Designing a minibinder for zinc finger MYND domain-containing protein 12-like

The target is zinc finger MYND domain-containing protein 12-like from Neognathae, possibly a single domain of it.

Target sequence: VYLASSTFGVKSIETSGGYFHMANIFLRQNKMDVANSLYAKVTGIWHASLLQALHAREQILKSRPETSPSTEDEEVGEDGLTDAQRAEAIQVLKAVLDVREQEPKQQPGETARVLHALAMLYYLLADLPKAEEMGRRAFDLVKQLPQQESLEAIGHLLMLINPEPSRTK

Starting binder sequence: DDEDEESEARREFRRELRELARELADAIRYFADSLDFDTEDDMEEYESVKRYFMRIWRSLEEAIEDAEEDDQ

Computed backbone of the complex, before any changes:
């Protein structure tokens, strides 16, 4: 069951590359509604895959609460993503973020989803400063929106990144 | 019962793969129907995306075939 879901996630990740290229082409042709719908699909695919990878990593860490986990992750298979896939995710999600931020009409919910995905990705890569930056930006956007589930998920991620926040929050 | 749960998981997995394969075929058709082919570069970009999707689609067919063999 777990392995079957992970295999489907890998196939979905592969399709996101095609959707990303389609979106870029439609964007060049000024078909903004179509391009944005495809960018949302790309974001959704990566967001779901990264959330699953984060959840899998969290379950492993709970199995060893006394262990001081290494900040470097030398094994690839535990979260179901390869180094090449993680590099692709960074490039694609940063490109989508750039498009979202340059839009004349901002869609802060979609921007927050991209930032949330990037935060999870940087967390999995052990780049905690970038993970925190992206997560905080996502959190600040979602605070202004009615979606409680997104706020809770991002807040949980920020606690994983910094388990003893100084006094904010 | 472990055998019943694993059998349901395999059927759900195959269903998900088939739905993804259908989604890719629909995406290629939508792309061809919606794209403006104003330049030769537009056609080349379409063909590149189509080849990319066809490669993934072929990989999905192989995974579906492998899953069906396990039912034998």
């Amino acid at each position: 069951v777990y392995l079957a879901s992970s295999t489907f996630g890998v196939k979905s990740i592969e399709t996101s590359g095609g959707y990303f290229h389609m979106a870029n082409i439609f964007l060049r042709q000024n078909k903004m509604d179509v391009a944005n719908s495809l960018y949302a699909k790309v974001t959704g695919i990566w967001h779901a895959s990264l959330l699953q990878a984060l959840h899998a990593r969290e379950q492993i860490l709970k199995s060893r609460p006394e262990t001081s986990p290494s900040t470097e992750d030398e094994e690839v298979g535990e979260d179901g993503l390869t180094d090449a896939q993680r590099a692709e995710a960074i490039q694609v999600l940063k490109a989508v973020l750039d498009v979202r931020e340059q839009e004349p009409k901002q869609q802060p919910g979609e921007t927050a989803r991209v930032l949330h995905a990037l935060a999870m990705l940087y967390y999995l890569l052990a780049d905690l400063p970038k993970a925190e930056e992206m997560g905080r930006r996502a959190f600040d956007l979602v605070k202004q929106l009615p979606q409680q589930e997104s706020l809770e998920a991002i807040g949980h991620l920020l606690m994983l990144i910094n388990p003893e926040p100084s006094r904010t929050k | 019962d472990d055998e019943d749960e694993e059998s349901e998981a395999r059927r759900e997995f195959r269903r998900e793969l088939r739905e993804l394969a259908r989604e890719l075929a629909d995406a290629i058709r939508y792309f061809a129907d919606s794209l403006d082919f104003d330049t030769e570069d537009d056609m080349e970009e379409y063909e590149s995306v189509k080849r990319y999707f066809m490669r993934i689609w072929r990989s999905l067919e192989e995974a579906i075939e492998d899953a069906e063999e396990d039912d034998q």

All structures and binding outcomes here are computed predictions, not measurements.

Trial 1. What does E23A/Y30L/D36E/I56V do to the starting binder, the first incumbent?

Prediction: The set is expected to hurt. Before the swaps, binder Y30 rests on target V34, D36 forms a salt bridge with target K31, and I56 lies against target E14 and T15. The variant cannot be placed reliably, so its contacts are unknown and no single swap takes the blame.

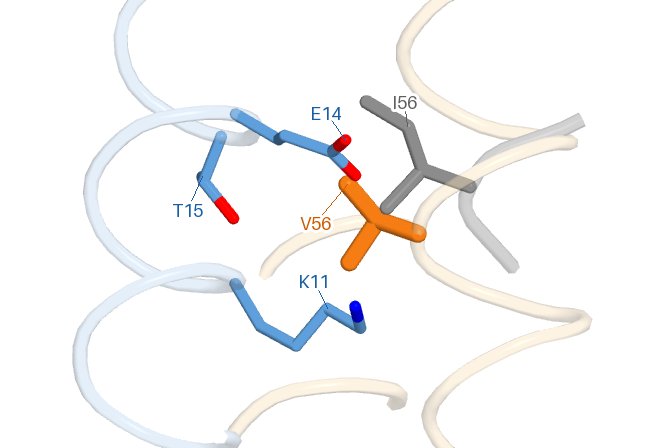
Binder swap I56V is shown near target K11, E14 and T15, with the old side chain gray, the new one orange and target residues blue. Here and below, any dashes link polar atoms that lie close in one sampled model; some don't hold up in repeat predictions, and the text doesn't count them.

Trial 2. How does S59E, in the binder's second helix, fare?

Prediction: It is predicted to strengthen binding. The serine's hydrogen bond to target K11 becomes a salt bridge. The glutamate also sits near the negative charge of target E14, but attraction to the lysine appears to outweigh that repulsion. This variant becomes the incumbent.

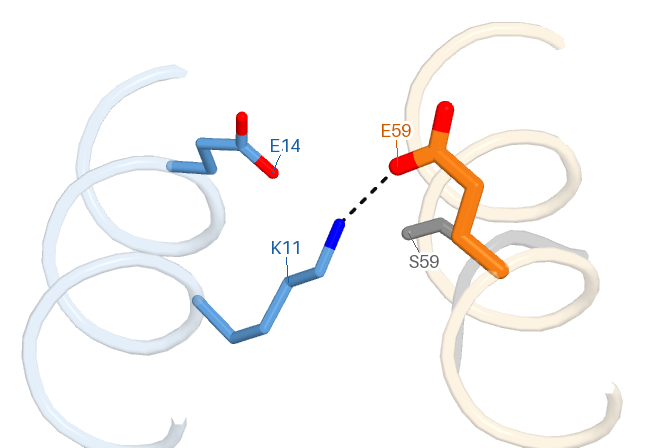
Binder swap S59E is shown with target K11 and E14.

Trial 3. What follows from F13L/E23Q/F31L/E45Y?

Prediction: This is expected to be a much weaker binder. In the incumbent, E23 and E45 form salt bridges with target K41 and R28, which neutral replacements cannot make. Binder F13 covers target A4 and T7, and F31 covers target M22, I25 and F26. No dependable complex emerges to show which change matters.

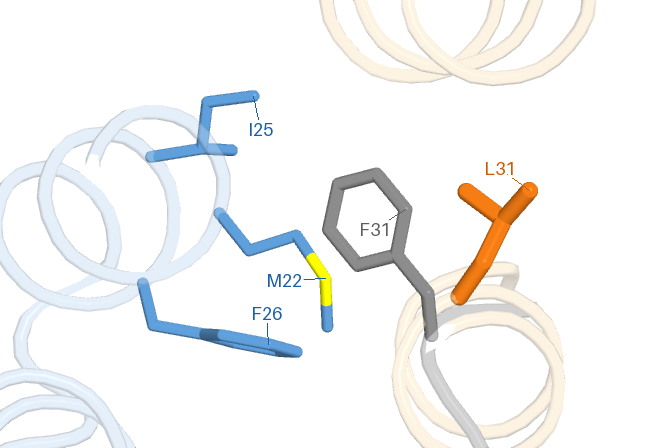
Binder swap F31L, overlaid on the earlier design's pose, appears with target M22, I25 and F26.

Trial 4. How does V49I in the second helix affect binding?

Prediction: The swap is predicted to be damaging. Isoleucine keeps valine's contacts with target H21 and M22 and reaches target I25, while binder Y52 loses touch with target G17. The extra methyl group may hold the helix off a closely fitting surface. Valine stays.

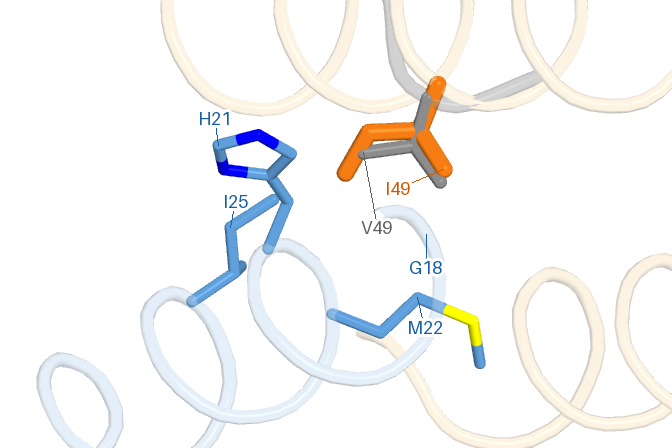
Binder swap V49I is drawn among target G18, H21, M22 and I25.

Trial 5. What happens with Y30H/L35F/Y52L/F53I?

Prediction: Together they are predicted to weaken binding greatly. Binder Y52 and F53 normally lie over target G18, where the absence of a side chain leaves room for rings, and Y52 hydrogen-bonds to the backbone of target E14. Leucine cannot supply that bond. This is a plausible cost, though the variant's placement is uncertain and the other swaps also alter interface residues.

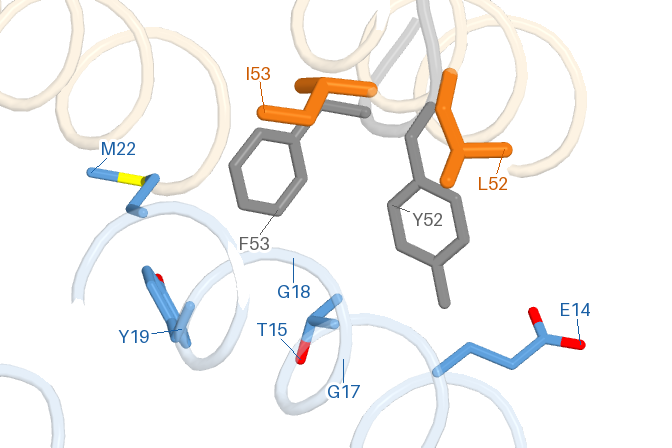
Binder swaps Y52L and F53I are overlaid on the earlier pose near target E14, G17, G18, Y19 and M22.

Trial 6. What does L24H do in the first helix?

Prediction: It is expected to hurt badly. Binder L24 sits against target T15, and with histidine there the binder finds no convincing position. A rigid polar ring probably suits this spot less well than a branched hydrocarbon. The incumbent stands.

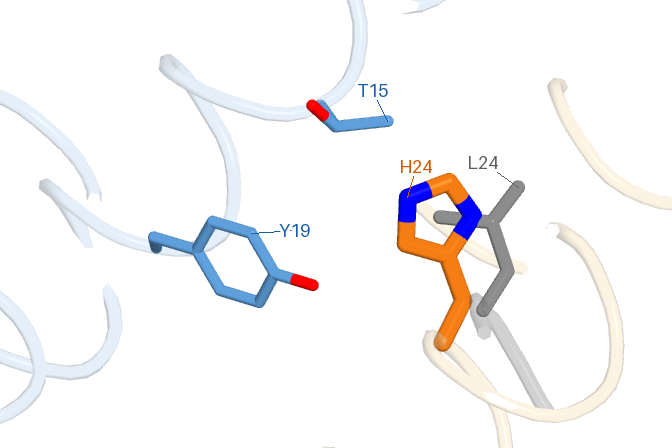
Binder swap L24H appears beside target T15 and Y19.

Trial 7. How does L20H/A63L, one swap in each helix, compare?

Prediction: The pair is predicted to be advantageous. Binder L20 touches target F8 and K11, whereas H20 keeps F8 and meets target T15 with a hydrogen bond. Binder L63 reaches target T7, where alanine has no lasting contact. Either the polar pairing or the longer reach could account for the gain, and both swaps are carried forward.

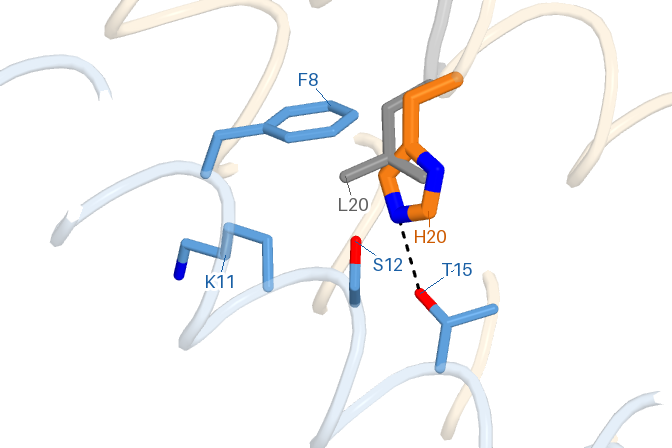
Binder swap L20H is shown with target F8, K11, S12 and T15.

Trial 8. What about D36E alone, in the binder's loop?

Prediction: It is predicted to weaken binding. Glutamate retains the backbone hydrogen bond to target Q29 and the salt bridge with target K31, and also leans on that lysine. Farther away, binder L24 loses target T15. The local contacts do not explain the result, and aspartate remains.

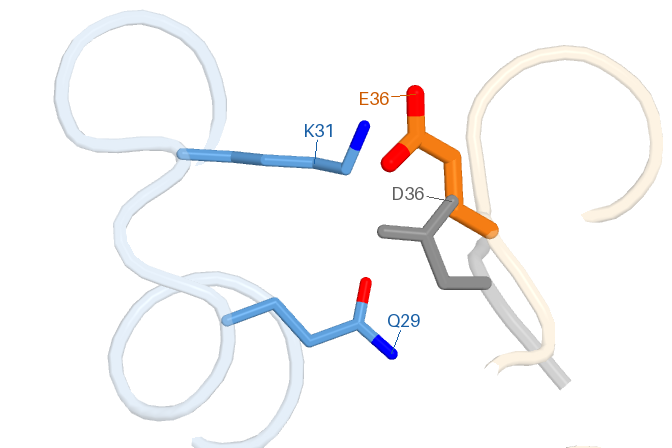
Binder swap D36E is drawn with target Q29 and K31.

Trial 9. What is the effect of R14I in the first helix?

Prediction: The swap is expected to help. Neither side chain has a steady contact with the target, so the effect is presumably indirect. Elsewhere, binder D42 gains contact with target I25 and a hydrogen bond to target Q29, and binder Y46 settles onto target M22. I14 joins the incumbent.

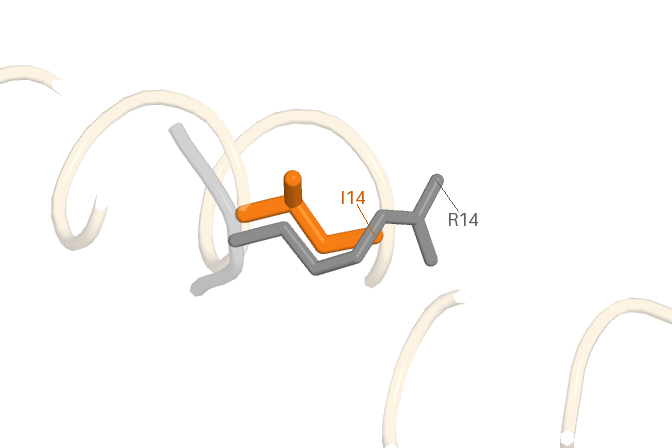
Binder swap R14I is shown with no target residue near enough to draw.

Trial 10. How does the design respond to Y46A in the second helix?

Prediction: The change is predicted to be severely damaging. Tyrosine lies against target M22, while alanine only grazes target I25. Binder F31 trades target Y19 and L38 for I25, binder F53 picks up target M22, and binder L24 leaves target T15. The large ring seems to support the fit of both helices, and it is retained.

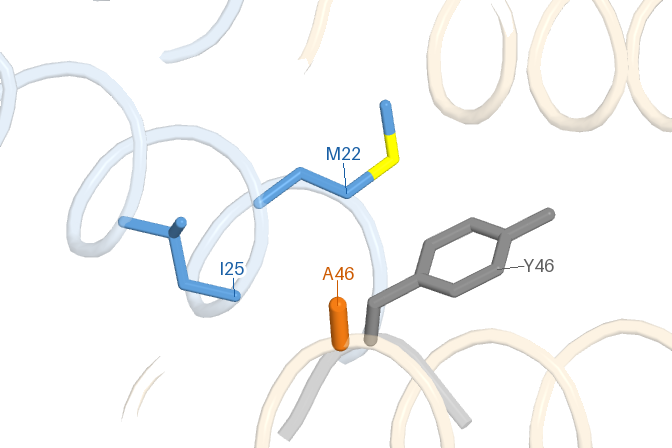
Binder swap Y46A appears with target M22 and I25.

Trial 11. What does L35R in the loop bring?

Prediction: A far weaker binder is expected. Leucine nestles among target M22, I25, F26 and Q29, but arginine holds none of them and the binder shifts. Binder F31 also loses target Y19 and L38, and binder L24 loses target T15. A charge is probably unwelcome on this largely hydrophobic patch, so L35 stays.

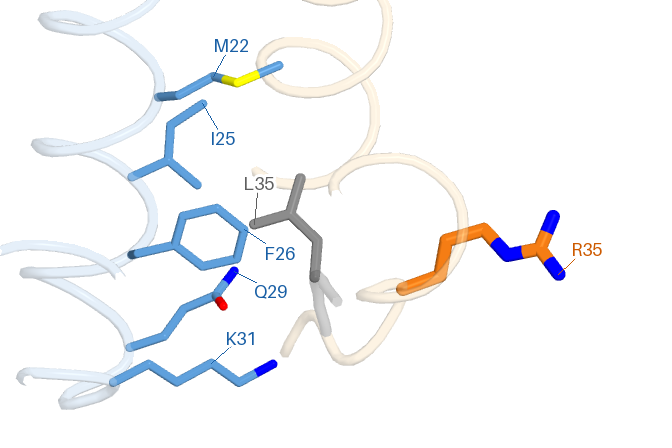
Binder swap L35R is shown near target M22, I25, F26, Q29 and K31.

Trial 12. How does L24M compare with the incumbent?

Prediction: It is expected to hurt. Methionine touches target T15 just as leucine does, but binder D42 loses its hold on target I25 and Q29. Taken with L24H, this suggests that leucine's shape matters as well as its hydrophobicity. The swap is dropped.

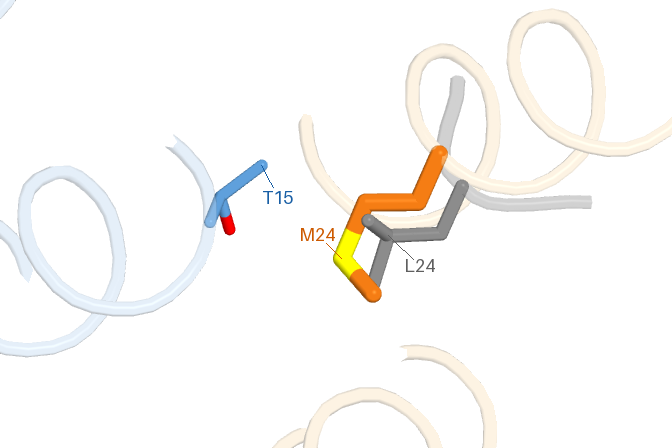
Binder swap L24M is drawn beside target T15.

Trial 13. What comes of L24G/Y46F/Y52L/E59L?

Prediction: The combination is predicted to weaken binding sharply. Glycine removes the side chain that meets target T15 and tends to loosen helices. The new leucines can make neither the hydrogen bond to the backbone of target E14 nor the salt bridge with target K11. Without a trustworthy structure, these remain possible causes. The incumbent is unchanged.

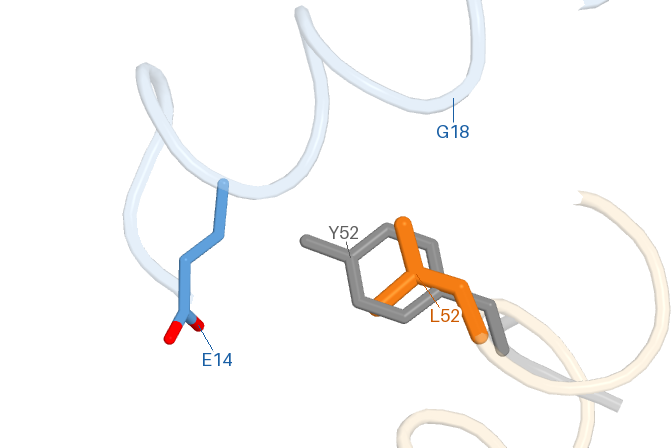
Binder swap Y52L appears with target E14 and G18.

Trial 14. What does A27P do in the first helix?

Prediction: It is predicted to be highly damaging. Alanine only brushes target Y19, yet the proline variant has no well-defined position on the target. Proline lacks the backbone hydrogen that a helix relies on, so distortion is a likelier cause than the loss of that light contact. Alanine is kept.

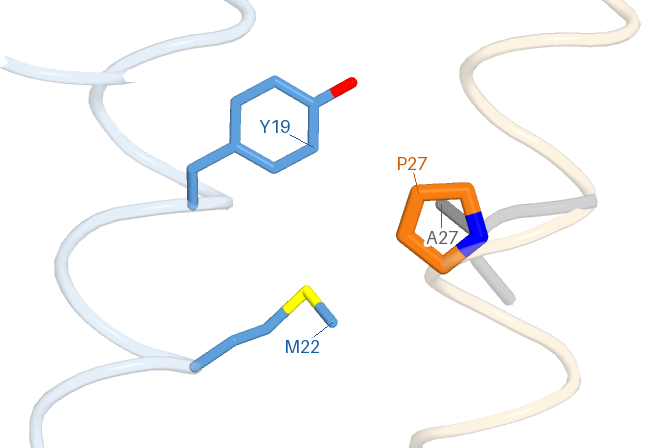
Binder swap A27P is shown near target Y19 and M22.

Trial 15. How does L24M/L35Q/Y46P/V49F fare?

Prediction: This variant is expected to be a much weaker binder. The incumbent's L35, Y46 and V49 all touch target M22, and the swaps give them, respectively, a polar group, a helix breaker and extra bulk. L24M is already unfavorable alone. Any of these could contribute, but the new complex is too uncertain to say, and none is adopted.

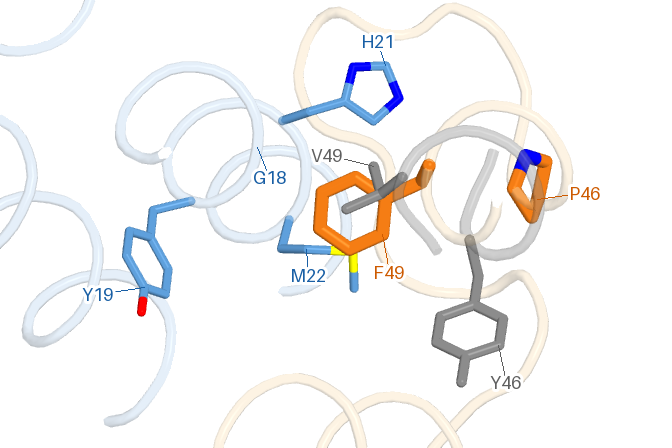
Binder swaps V49F and Y46P, overlaid on the earlier pose, appear with target G18, Y19, H21 and M22.

Trial 16. What happens with F13L/L17I/F31I/E61Q?

Prediction: The set is predicted to strengthen binding. Binder L13 meets target A4 and S5, whereas the incumbent's F13 has no stable contact, and I17 firms up a faint contact with target F8. Binder I31 keeps target M22, F26 and L38 but releases Y19, which binder L24 takes up in place of target T15. Binder position 61 stays off the interface.

Elsewhere, binder R10 reaches target V1, H20 gains target S12, and F53 loses target T15. A better seating of the first helix may explain the gain, though no swap is isolated. All four enter the incumbent, including F13L, which is also part of the damaging set in trial 3.

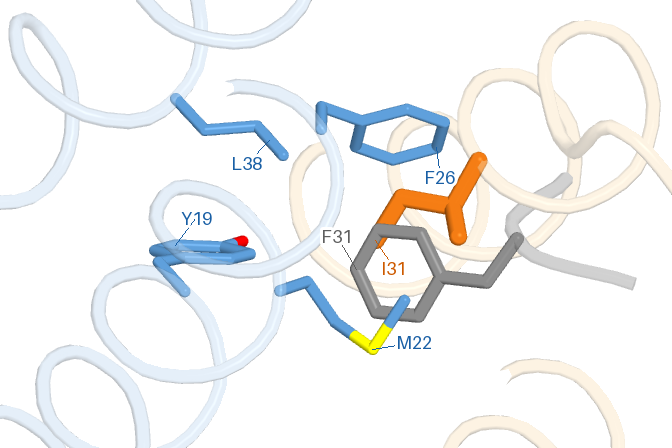
Binder swap F31I is drawn with target Y19, M22, F26 and L38.

Trial 17. What does A27P/V49I do to this incumbent?

Prediction: The pair is expected to hurt greatly. Binder A27 now rests on target Y19, and V49 fits against target G18, H21 and M22. The variant yields no reliable arrangement. Each swap is unfavorable alone in an earlier design, and proline's larger effect there suggests that it dominates. Neither is kept.

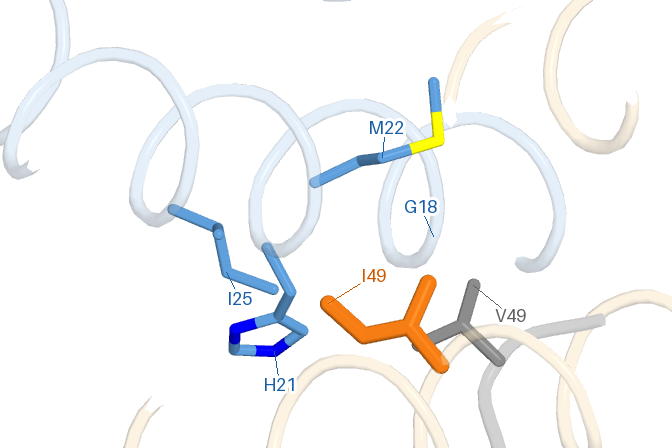
Binder swap V49I is shown against target G18, H21, M22 and I25.

Trial 18. What is the effect of S34W/V49Q/F53T/E59Y?

Prediction: These swaps are predicted to be very damaging. Binder S34 lies close to target F26 and V34, where tryptophan may not fit. V49Q and F53T put polar groups where hydrophobic ones cover target G18, and E59Y removes the charge paired with target K11. The variant cannot be positioned with confidence, so the causes stay unresolved and the incumbent holds.

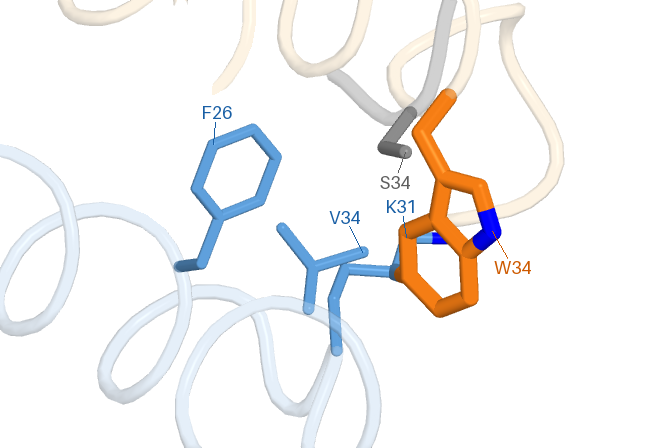
Binder swap S34W appears beside target F26, K31 and V34.

The best design overall is the one from trial 16, carrying F13L/R14I/L17I/L20H/F31I/S59E/E61Q/A63L. It is expected to be a far stronger binder than the start, and its interface is modelled with confidence.

Final binder sequence: DDEDEESEARRELIREIREHARELADAIRYIADSLDFDTEDDMEEYESVKRYFMRIWRELQELIEDAEEDDQ

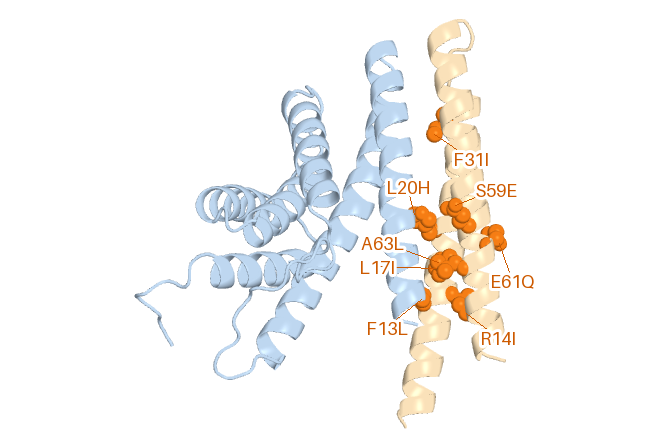
The whole final complex shows the target in pale blue, the binder in pale orange and the side chains that differ from the start as orange spheres.

What does this target want from a binder?

The predictions favor hydrophobic cover for the patch around target Y19, M22 and F26, supplied by binder L24, I31, L35, Y46, V49 and F53. Single swaps give the clearest support to leucine at 24 and 35, a large side chain such as tyrosine at 46, and compact valine at 49. Evidence for the binder's rings at 52 and 53, over target G18, comes only from contacts and grouped swaps. The same holds for aliphatic side chains at 13, 17 and 63, which face the stretch from target A4 to F8.

Among polar contacts, the predictions favor glutamate at binder position 59 opposite target K11, and aspartate over glutamate at binder position 36. The best design also pairs its H20 with target T15, D42 with target R28 and Q29, and E45 with target H21. Isoleucine is preferred to arginine at binder position 14 despite making no steady contact.

The predictions argue most strongly against proline at binder position 27, arginine at 35, histidine at 24 and trimming 46 to alanine. Even conservative swaps at 24, 36 and 49 are predicted to weaken binding, so keeping or adding a local contact does not guarantee a better fit.